Shaping a minibinder against a Bradyrhizobium protein

Our starting design is a 68-residue minibinder with three helices, lying across an AMP-binding enzyme C-terminal domain-containing protein from Bradyrhizobium.

The target: MKGSIRRRGENVSSWEVEQVLLKHQAIAACAIYPLPSELGEDEVAAAVQLEPGQALDPVEIISHCEGKMAYFAIPRFVRIVTEMQLTENGKIRKVALREAGKTPDTWDRDAVGYKLRP

The starting binder: GQGPDEEEDARFYPGPKYDALQRYQARRLELRREYYRDLERYEAAGKLSPAMAAYLMAKYKRELAAVQ

The two are predicted to dock like this:
């Protein structure tokens, strides 16, 4: 089935979150994609590729998002990737990210107890 | 058509501007690849001085700022 479903009035536009992330000077590219929680509900995941010579940890990425979007759109999962795969049409290959799932290099905001600020 | 590589999940709604942002990201990634190709070319020629490395980075940043 193709299309989108509104989840309890909480929609996350991947475009809007990606636009916020791309304003960070250290981020070369990013992709927002879903990863299921332990309860089977989708959570917001971000794959981030950094600019040459830059270093950024996932907490800094989360902090950059705070105050710039609705709290439920702020990523729970973050992967810092070395190379972003593109399709033949030049788009970021989000299917590969989703199929990889929660990889060992996927940082989980909840697992480290990071509390979002209001 | 439907490409499996462009599938959106139920939680993540692609707006009408989604394709424009994807093209913007692709252009930025191509500039990044060009930067690394330049570094490799000058290194292989024995010409990647600190000054040349700084020049290539500055060129990349100028081109990046001009995207979109």
């Amino acid at each position: 089935m193709k299309g989108s479903i509104r989840r309890r009035g909480e929609n996350v536009s991947s475009w809007e979150v990606e636009q916020v992330l791309l304003k960070h000077q250290a981020i070369a590219a990013c992709a927002i994609y879903p990863l299921p929680s332990e309860l089977g509900e989708d959570e917001v995941a971000a794959a981030v590729q950094l600019e040459p010579g830059q270093a950024l940890d996932p907490v800094e990425i989360i902090s950059h998002c705070e105050g710039k979007m609705a709290y439920f759109a702020i990523p729970r999962f973050v992967r810092i990737v070395t190379e972003m795969q593109l399709t033949e049409n030049g788009k970021i290959r989000k299917v590969a990210l989703r199929e990889a799932g929660k990889t060992p290099d996927t940082w989980d905001r909840d697992a480290v107890g990071y509390k979002l600020r209001p | 058509g439907q490409g499996p590589d462009e599938e959106e999940d139920a939680r993540f709604y692609p707006g009408p501007k989604y394709d424009a942002l994807q093209r913007y990201q692709a252009r930025r990634l191509e500039l990044r690849r060009e930067y690394y190709r330049d570094l490799e070319r000058y290194e292989a020629a024995g010409k990647l001085s600190p000054a040349m490395a700084a020049y290539l980075m500055a060129k990349y940043k100028r081109e990046l700022a001009a995207v979109q």

The binder's second helix makes most of the contact, running from the target's Trp15 and Leu22 to its Pro52. The first helix reaches the target's Tyr33, Pro34 and Lys91, and the third meets its Glu51. Every structure and verdict here comes from prediction, with no affinity measured. Each step mutates the template, meaning the best binder so far, and is judged against it.

We begin with p.Arg11Pro, p.Glu43Arg and p.Met57Arg. Arg11 and Glu43 have no steady contact, and Met57 grazes the target's Pro52. The modelled interface deteriorates sharply, and no reliable pose emerges. Lost contacts explain little, but proline may disrupt the first helix.

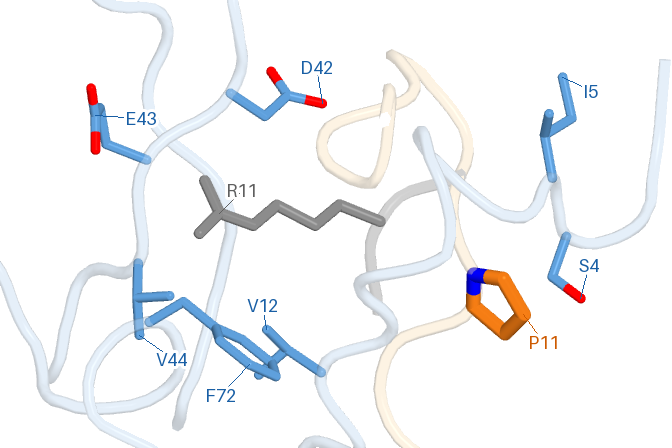
Here p.Arg11Pro is laid onto the earlier pose near target Ser4, Ile5 and Asp42, with the old side chain gray, the new one orange and target residues blue. Dashes in these pictures mark polar contacts in a single prediction; some don't hold up in repeat predictions, and the text doesn't count them.

Step two is p.Leu64Lys, in the third helix, where leucine only brushes the target's Glu51. The modelled interaction gets stronger, and this becomes the template. Lysine packs against that glutamate and forms a salt bridge. A positive charge presumably suits this acidic spot better than a hydrocarbon does.

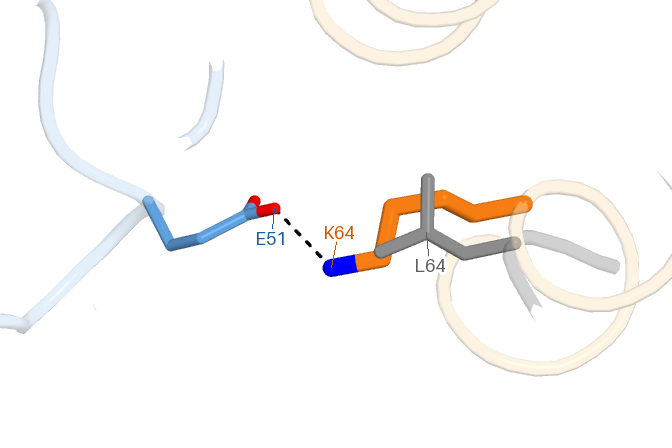
The p.Leu64Lys site with target Glu51.

Step three combines p.Tyr13Phe, p.Pro14Ser and p.Lys61Tyr. Tyr13, in the loop after the first helix, rests on the target's Gly3; the other two make no steady contact. The modelled interface improves, and we carry all three forward. Phe13 settles against the target's Ser14, Tyr33, Pro34 and Lys94, Ser14 of the binder skims target Gly3, and Tyr61 packs on target Glu51. Removing proline may let the loop reseat its ring, though we cannot divide the credit.

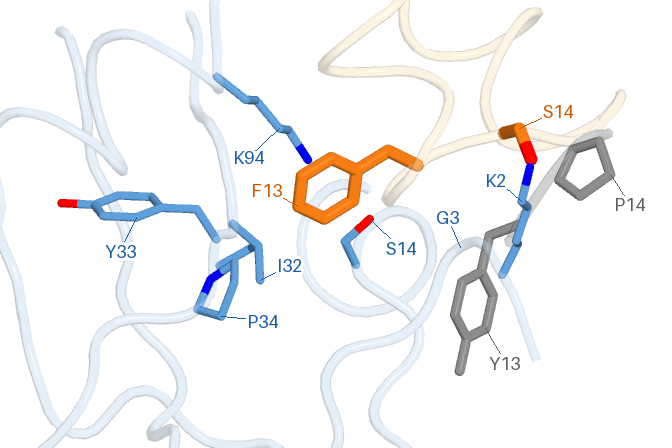
The p.Tyr13Phe and p.Pro14Ser sites, with the old binder laid onto the new pose, near target Gly3, Tyr33, Pro34 and Lys94.

Next come p.Phe12Ile, p.Leu29Phe and p.Tyr60Lys. Phe12 packs on the target's Arg98 and pairs backbones with its Gly3. Leu29 touches target Ala29 and Ile92, while Tyr60 hydrogen bonds to target Glu51 and leans on its Pro52. The modelled interaction gets much weaker, leaving no trustworthy pose. Losing the rings at either end, or crowding the middle, could be responsible.

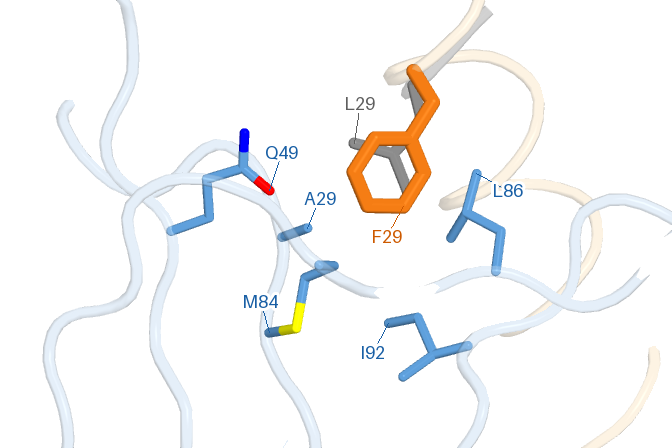
The p.Leu29Phe site among target Ala29, Leu86 and Ile92.

Step five brings p.Gly1Phe, p.Phe12Trp and p.Gln25Trp. Gly1 grazes target Asn89, and Phe12 sits by target Arg98. Gln25, in the second helix, packs on the target's Leu22 and Ile92 and hydrogen bonds to its Cys30 backbone. The modelled interface deteriorates. Phe1 finds no steady partner, although both tryptophans pack broadly. Trp25 trades the backbone bond for one to target Glu18, and the binder's Tyr18 loses its packing, so the added bulk may displace useful contacts.

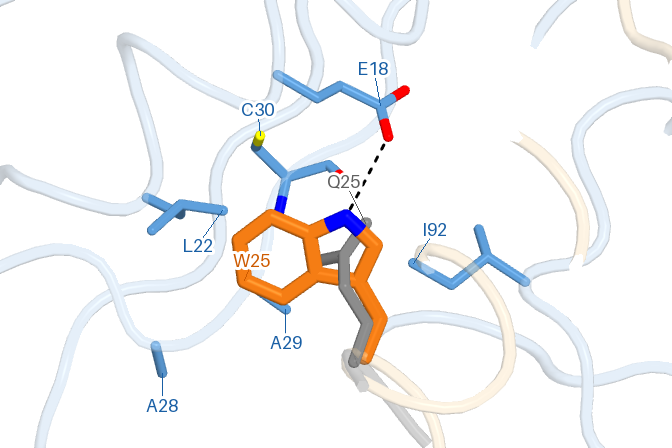
The p.Gln25Trp site with target Glu18, Leu22, Cys30 and Ile92.

Now consider p.Glu8Pro and p.Tyr18Phe. Glu8 lightly touches the target's Val95 and Arg98, and Tyr18 packs on its Trp15 and Lys94. Here the modelled interaction gets weaker. Pro8 has no steady contact, Phe18 keeps only the tryptophan, and the binder's Asp5 and Glu6 lose contacts too. Proline may unsettle the first helix, though the missing hydroxyl could also matter.

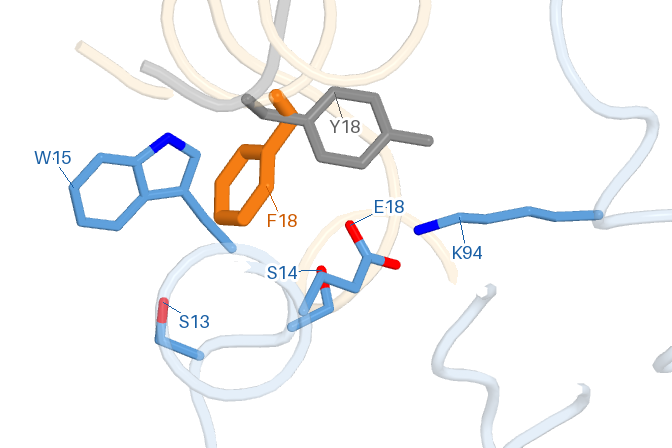
The p.Tyr18Phe site beside target Trp15 and Lys94.

Step seven pairs p.Phe13Tyr with p.Lys64Ile. Phe13 lies against the target's Tyr33, Pro34 and their neighbours, and Lys64 bridges to its Glu51. The result is a far weaker modelled interaction. Tyr13 has no steady contact in this model, and Ile64 scarcely reaches the glutamate. Losing the salt bridge probably contributes, given step two, but the loop has also let go.

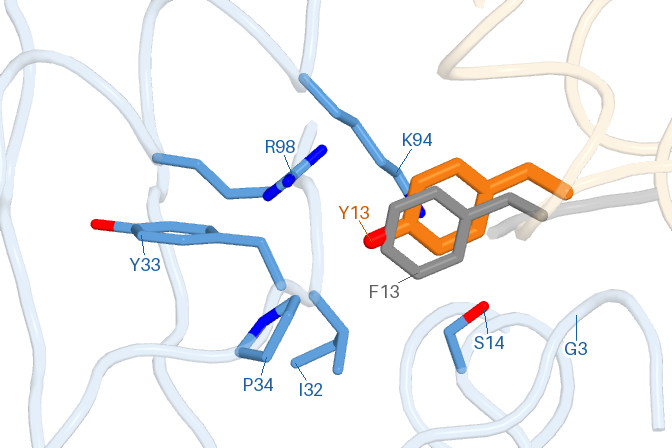
The p.Phe13Tyr site near target Tyr33, Pro34 and Lys94.

Then we have p.Glu8Trp, p.Arg28Ile and p.Tyr35Lys. Glu8 brushes target Val95 and Arg98. In the second helix, Arg28 hydrogen bonds to the backbone of target Ile27 and Ala28, and Tyr35 rests on target Pro52. The modelled interface deteriorates severely, with no dependable pose. Isoleucine's side chain cannot donate hydrogen bonds and lysine offers proline no ring, so there are several plausible causes.

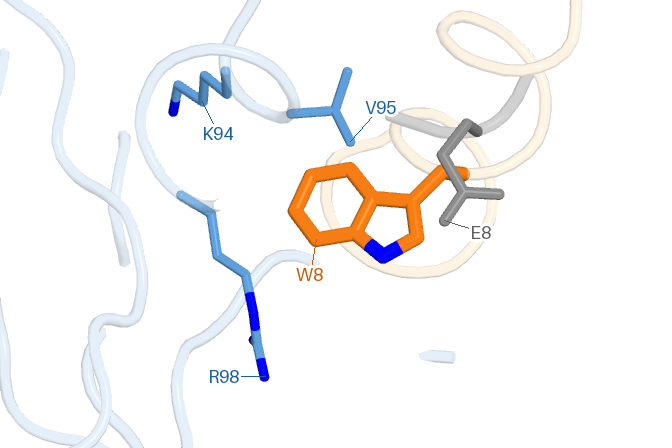
The p.Glu8Trp site by target Lys94, Val95 and Arg98.

Step nine makes p.Asp9Val, p.Arg28Lys and p.Arg32Lys. All three original residues hydrogen bond to target backbone: Asp9 at Lys94 and Val95, Arg28 at Ile27 and Ala28, and Arg32 at Leu50. Arg32 also forms a salt bridge with target Glu83. The modelled interaction gets far weaker, and the binder cannot be placed with confidence. Lysine keeps the charge but may not reproduce arginine's reach and fan of hydrogen bond donors, while valine loses the carboxylate altogether.

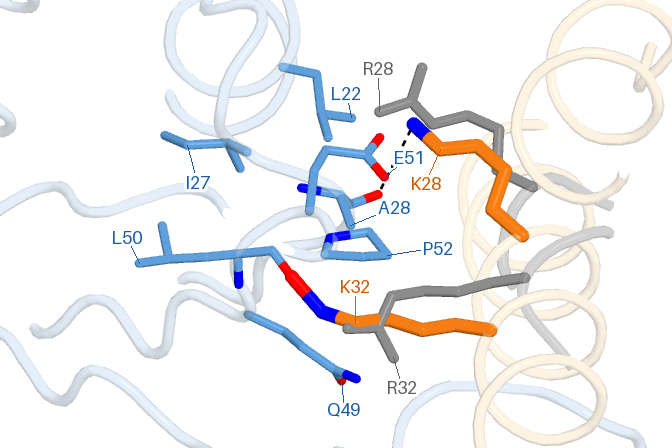
The p.Arg32Lys and p.Arg28Lys sites along target Ile27, Ala28, Gln49 and Leu50.

With p.Phe13Leu and p.Tyr60Phe, we change the ring beside target Tyr33 and Pro34 and the residue that hydrogen bonds to target Glu51. The modelled interface deteriorates markedly. Leu13 merely grazes the target's Lys2, while Phe60 keeps its packing but loses the bond. Both the loop's aromatic surface and the tyrosine hydroxyl may matter.

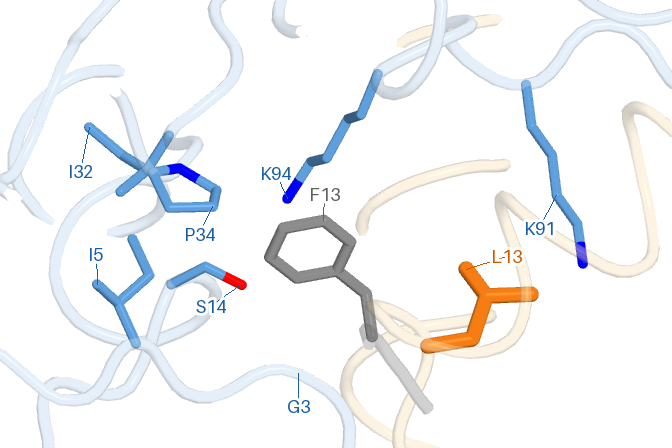
The p.Phe13Leu site near target Ser14, Pro34 and Lys94.

Step eleven is p.Leu21Tyr alone. This second-helix leucine nestles among the target's Trp15, Glu18, Gln19 and Leu22. The modelled interaction gets much weaker. Tyrosine touches the same residues, and the binder's Asp9 loses its packing on target Lys94. That hardly explains so large an effect; perhaps the bigger ring fits poorly.

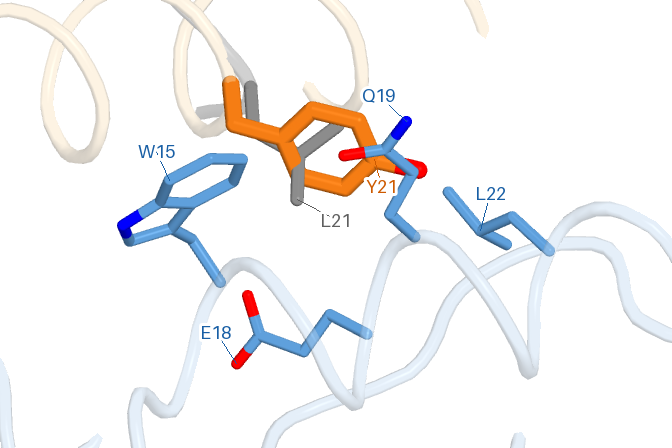
The p.Leu21Tyr site among target Trp15, Glu18, Gln19 and Leu22.

Step twelve joins p.Asp5Glu with p.Phe13Tyr. Asp5 packs on the target's Arg93 and Val95, with a salt bridge to the arginine, and Phe13 occupies its patch by target Tyr33 and Pro34. The modelled interface improves, giving us a new template. Both replacements keep their partners, and the binder's Phe12 gains packing on target Ile5 and Pro34. The longer glutamate may let the first helix settle differently, though neither mutation is isolated. Tyr13 also appeared in step seven, so its effect seems to depend on its company.

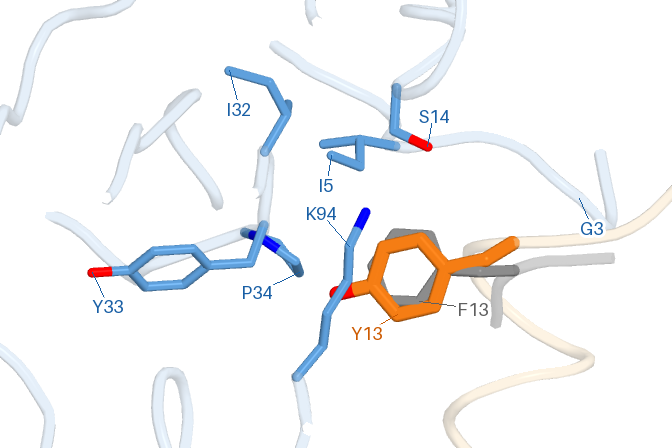
The p.Phe13Tyr site with target Ser14, Tyr33, Pro34 and Lys94.

Next are p.Glu8Ala, p.Ala26Ile and p.Tyr60Thr. Glu8 now forms a salt bridge with target Arg98, Ala26 skims target Gly90, and Tyr60 holds target Glu51 and Pro52. The modelled interface deteriorates steeply, and no convincing pose remains. Alanine removes a charge pair, threonine is probably too short to replace tyrosine, and isoleucine might crowd the target's loop.

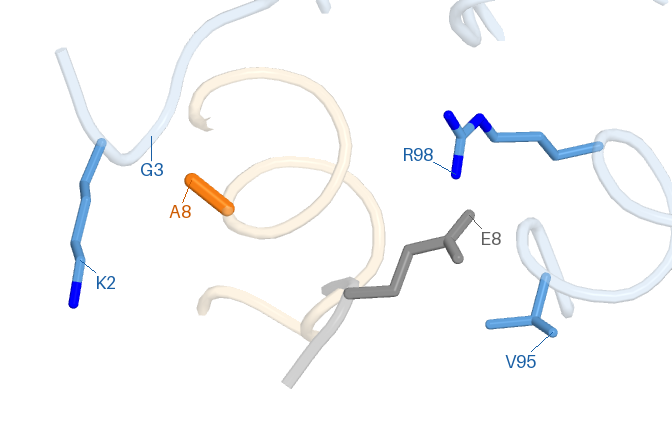
Here p.Glu8Ala is laid onto the earlier pose beside target Val95 and Arg98.

Step fourteen introduces p.Gly15Asp, p.Lys17Glu and p.Glu34Asn. Of the originals, only Lys17 has a steady contact, on the target's Trp15. We get a weaker modelled interaction. Glu17 still packs there, Asp15 brushes target Lys2 and Trp15, and Asn34 stays clear, while the binder's Glu8 loses its salt bridge. An aromatic ring generally favors a positive neighbour, and replacing glycine may strain the loop.

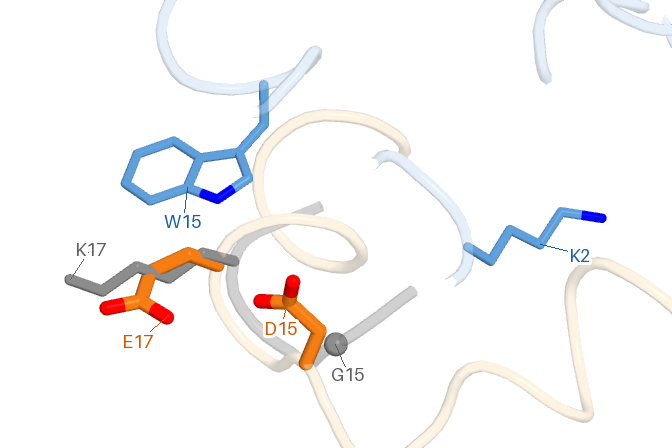
The p.Lys17Glu and p.Gly15Asp sites near target Lys2 and Trp15.

Now take p.Gln25Glu and p.Tyr61Arg. Gln25 lies between the target's Leu22 and Ile92, bonded to its Cys30 backbone, and Tyr61 now only brushes target Glu51 and Pro52. The modelled interaction gets considerably weaker. Glu25 retains a backbone bond but loses the isoleucine, and Arg61 finds no steady partner. Placing a charge among these greasy side chains is plausibly costly.

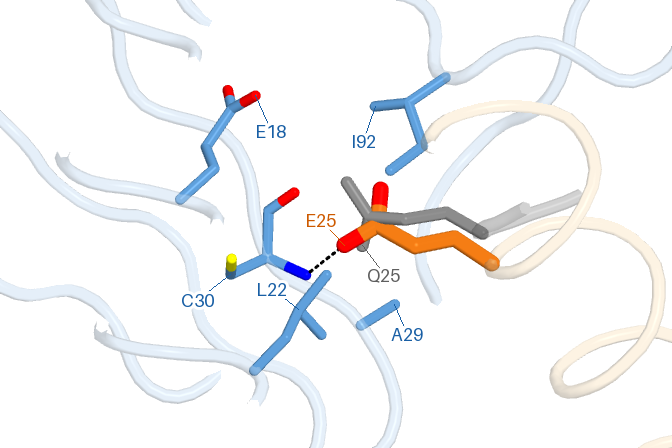
The p.Gln25Glu site with target Leu22, Cys30 and Ile92.

Step sixteen is p.Gln22Met. This glutamine packs on the target's Lys91 and hydrogen bonds to its Ile92 backbone. The modelled interface is essentially unchanged, and the template stays. Methionine keeps the packing without the bond, suggesting that this bond is dispensable.

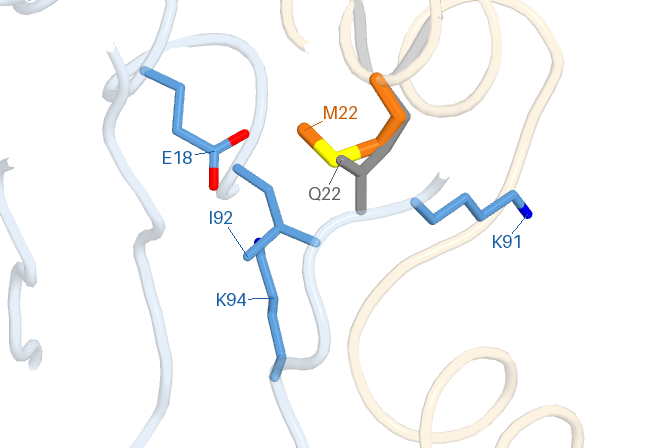
The p.Gln22Met site beside target Lys91 and Ile92.

The best design is therefore the one from step twelve, with a confident modelled interface much improved over the start. It carries p.Asp5Glu, p.Pro14Ser, p.Lys61Tyr and p.Leu64Lys, with position 13 back at tyrosine.

Its sequence: GQGPEEEEDARFYSGPKYDALQRYQARRLELRREYYRDLERYEAAGKLSPAMAAYLMAKYYREKAAVQ

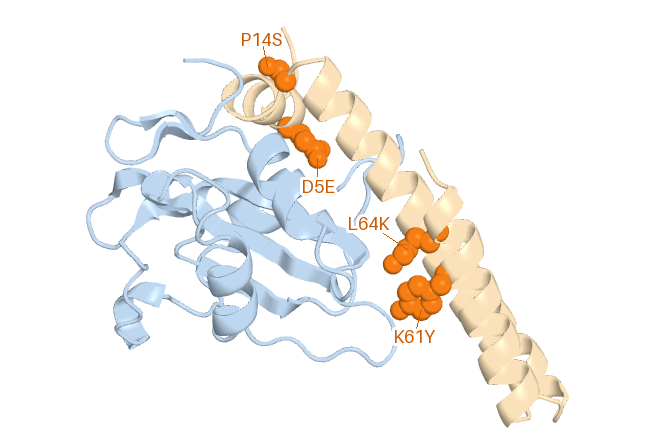
The final complex, with the target pale blue, the binder pale orange and side chains that differ from the start as orange spheres.

So what does this target want? At one end, the predictions favor acidic binder residues at 5 and 8, facing the target's Arg93 and Arg98, and aromatic rings at 12 and 13 around its Pro34. Through the middle they favor leucine at 21, neutral glutamine at 25, and arginines at 28 and 32 that reach target backbone, while position 22 also accepts methionine. At the other end, they favor the binder's Tyr35 and Tyr60 on target Pro52, with Tyr60 and a lysine at 64 engaging target Glu51.

The evidence is cleanest for binder positions 21, 22 and 64, which were changed alone; the rest comes from combined mutations and modelled contacts. With that caution, the predictions argue against proline in the first helix, large rings at 21 or 25, negative charge at 17 or 25, and shortening those arginines or stripping the hydroxyl from Tyr60.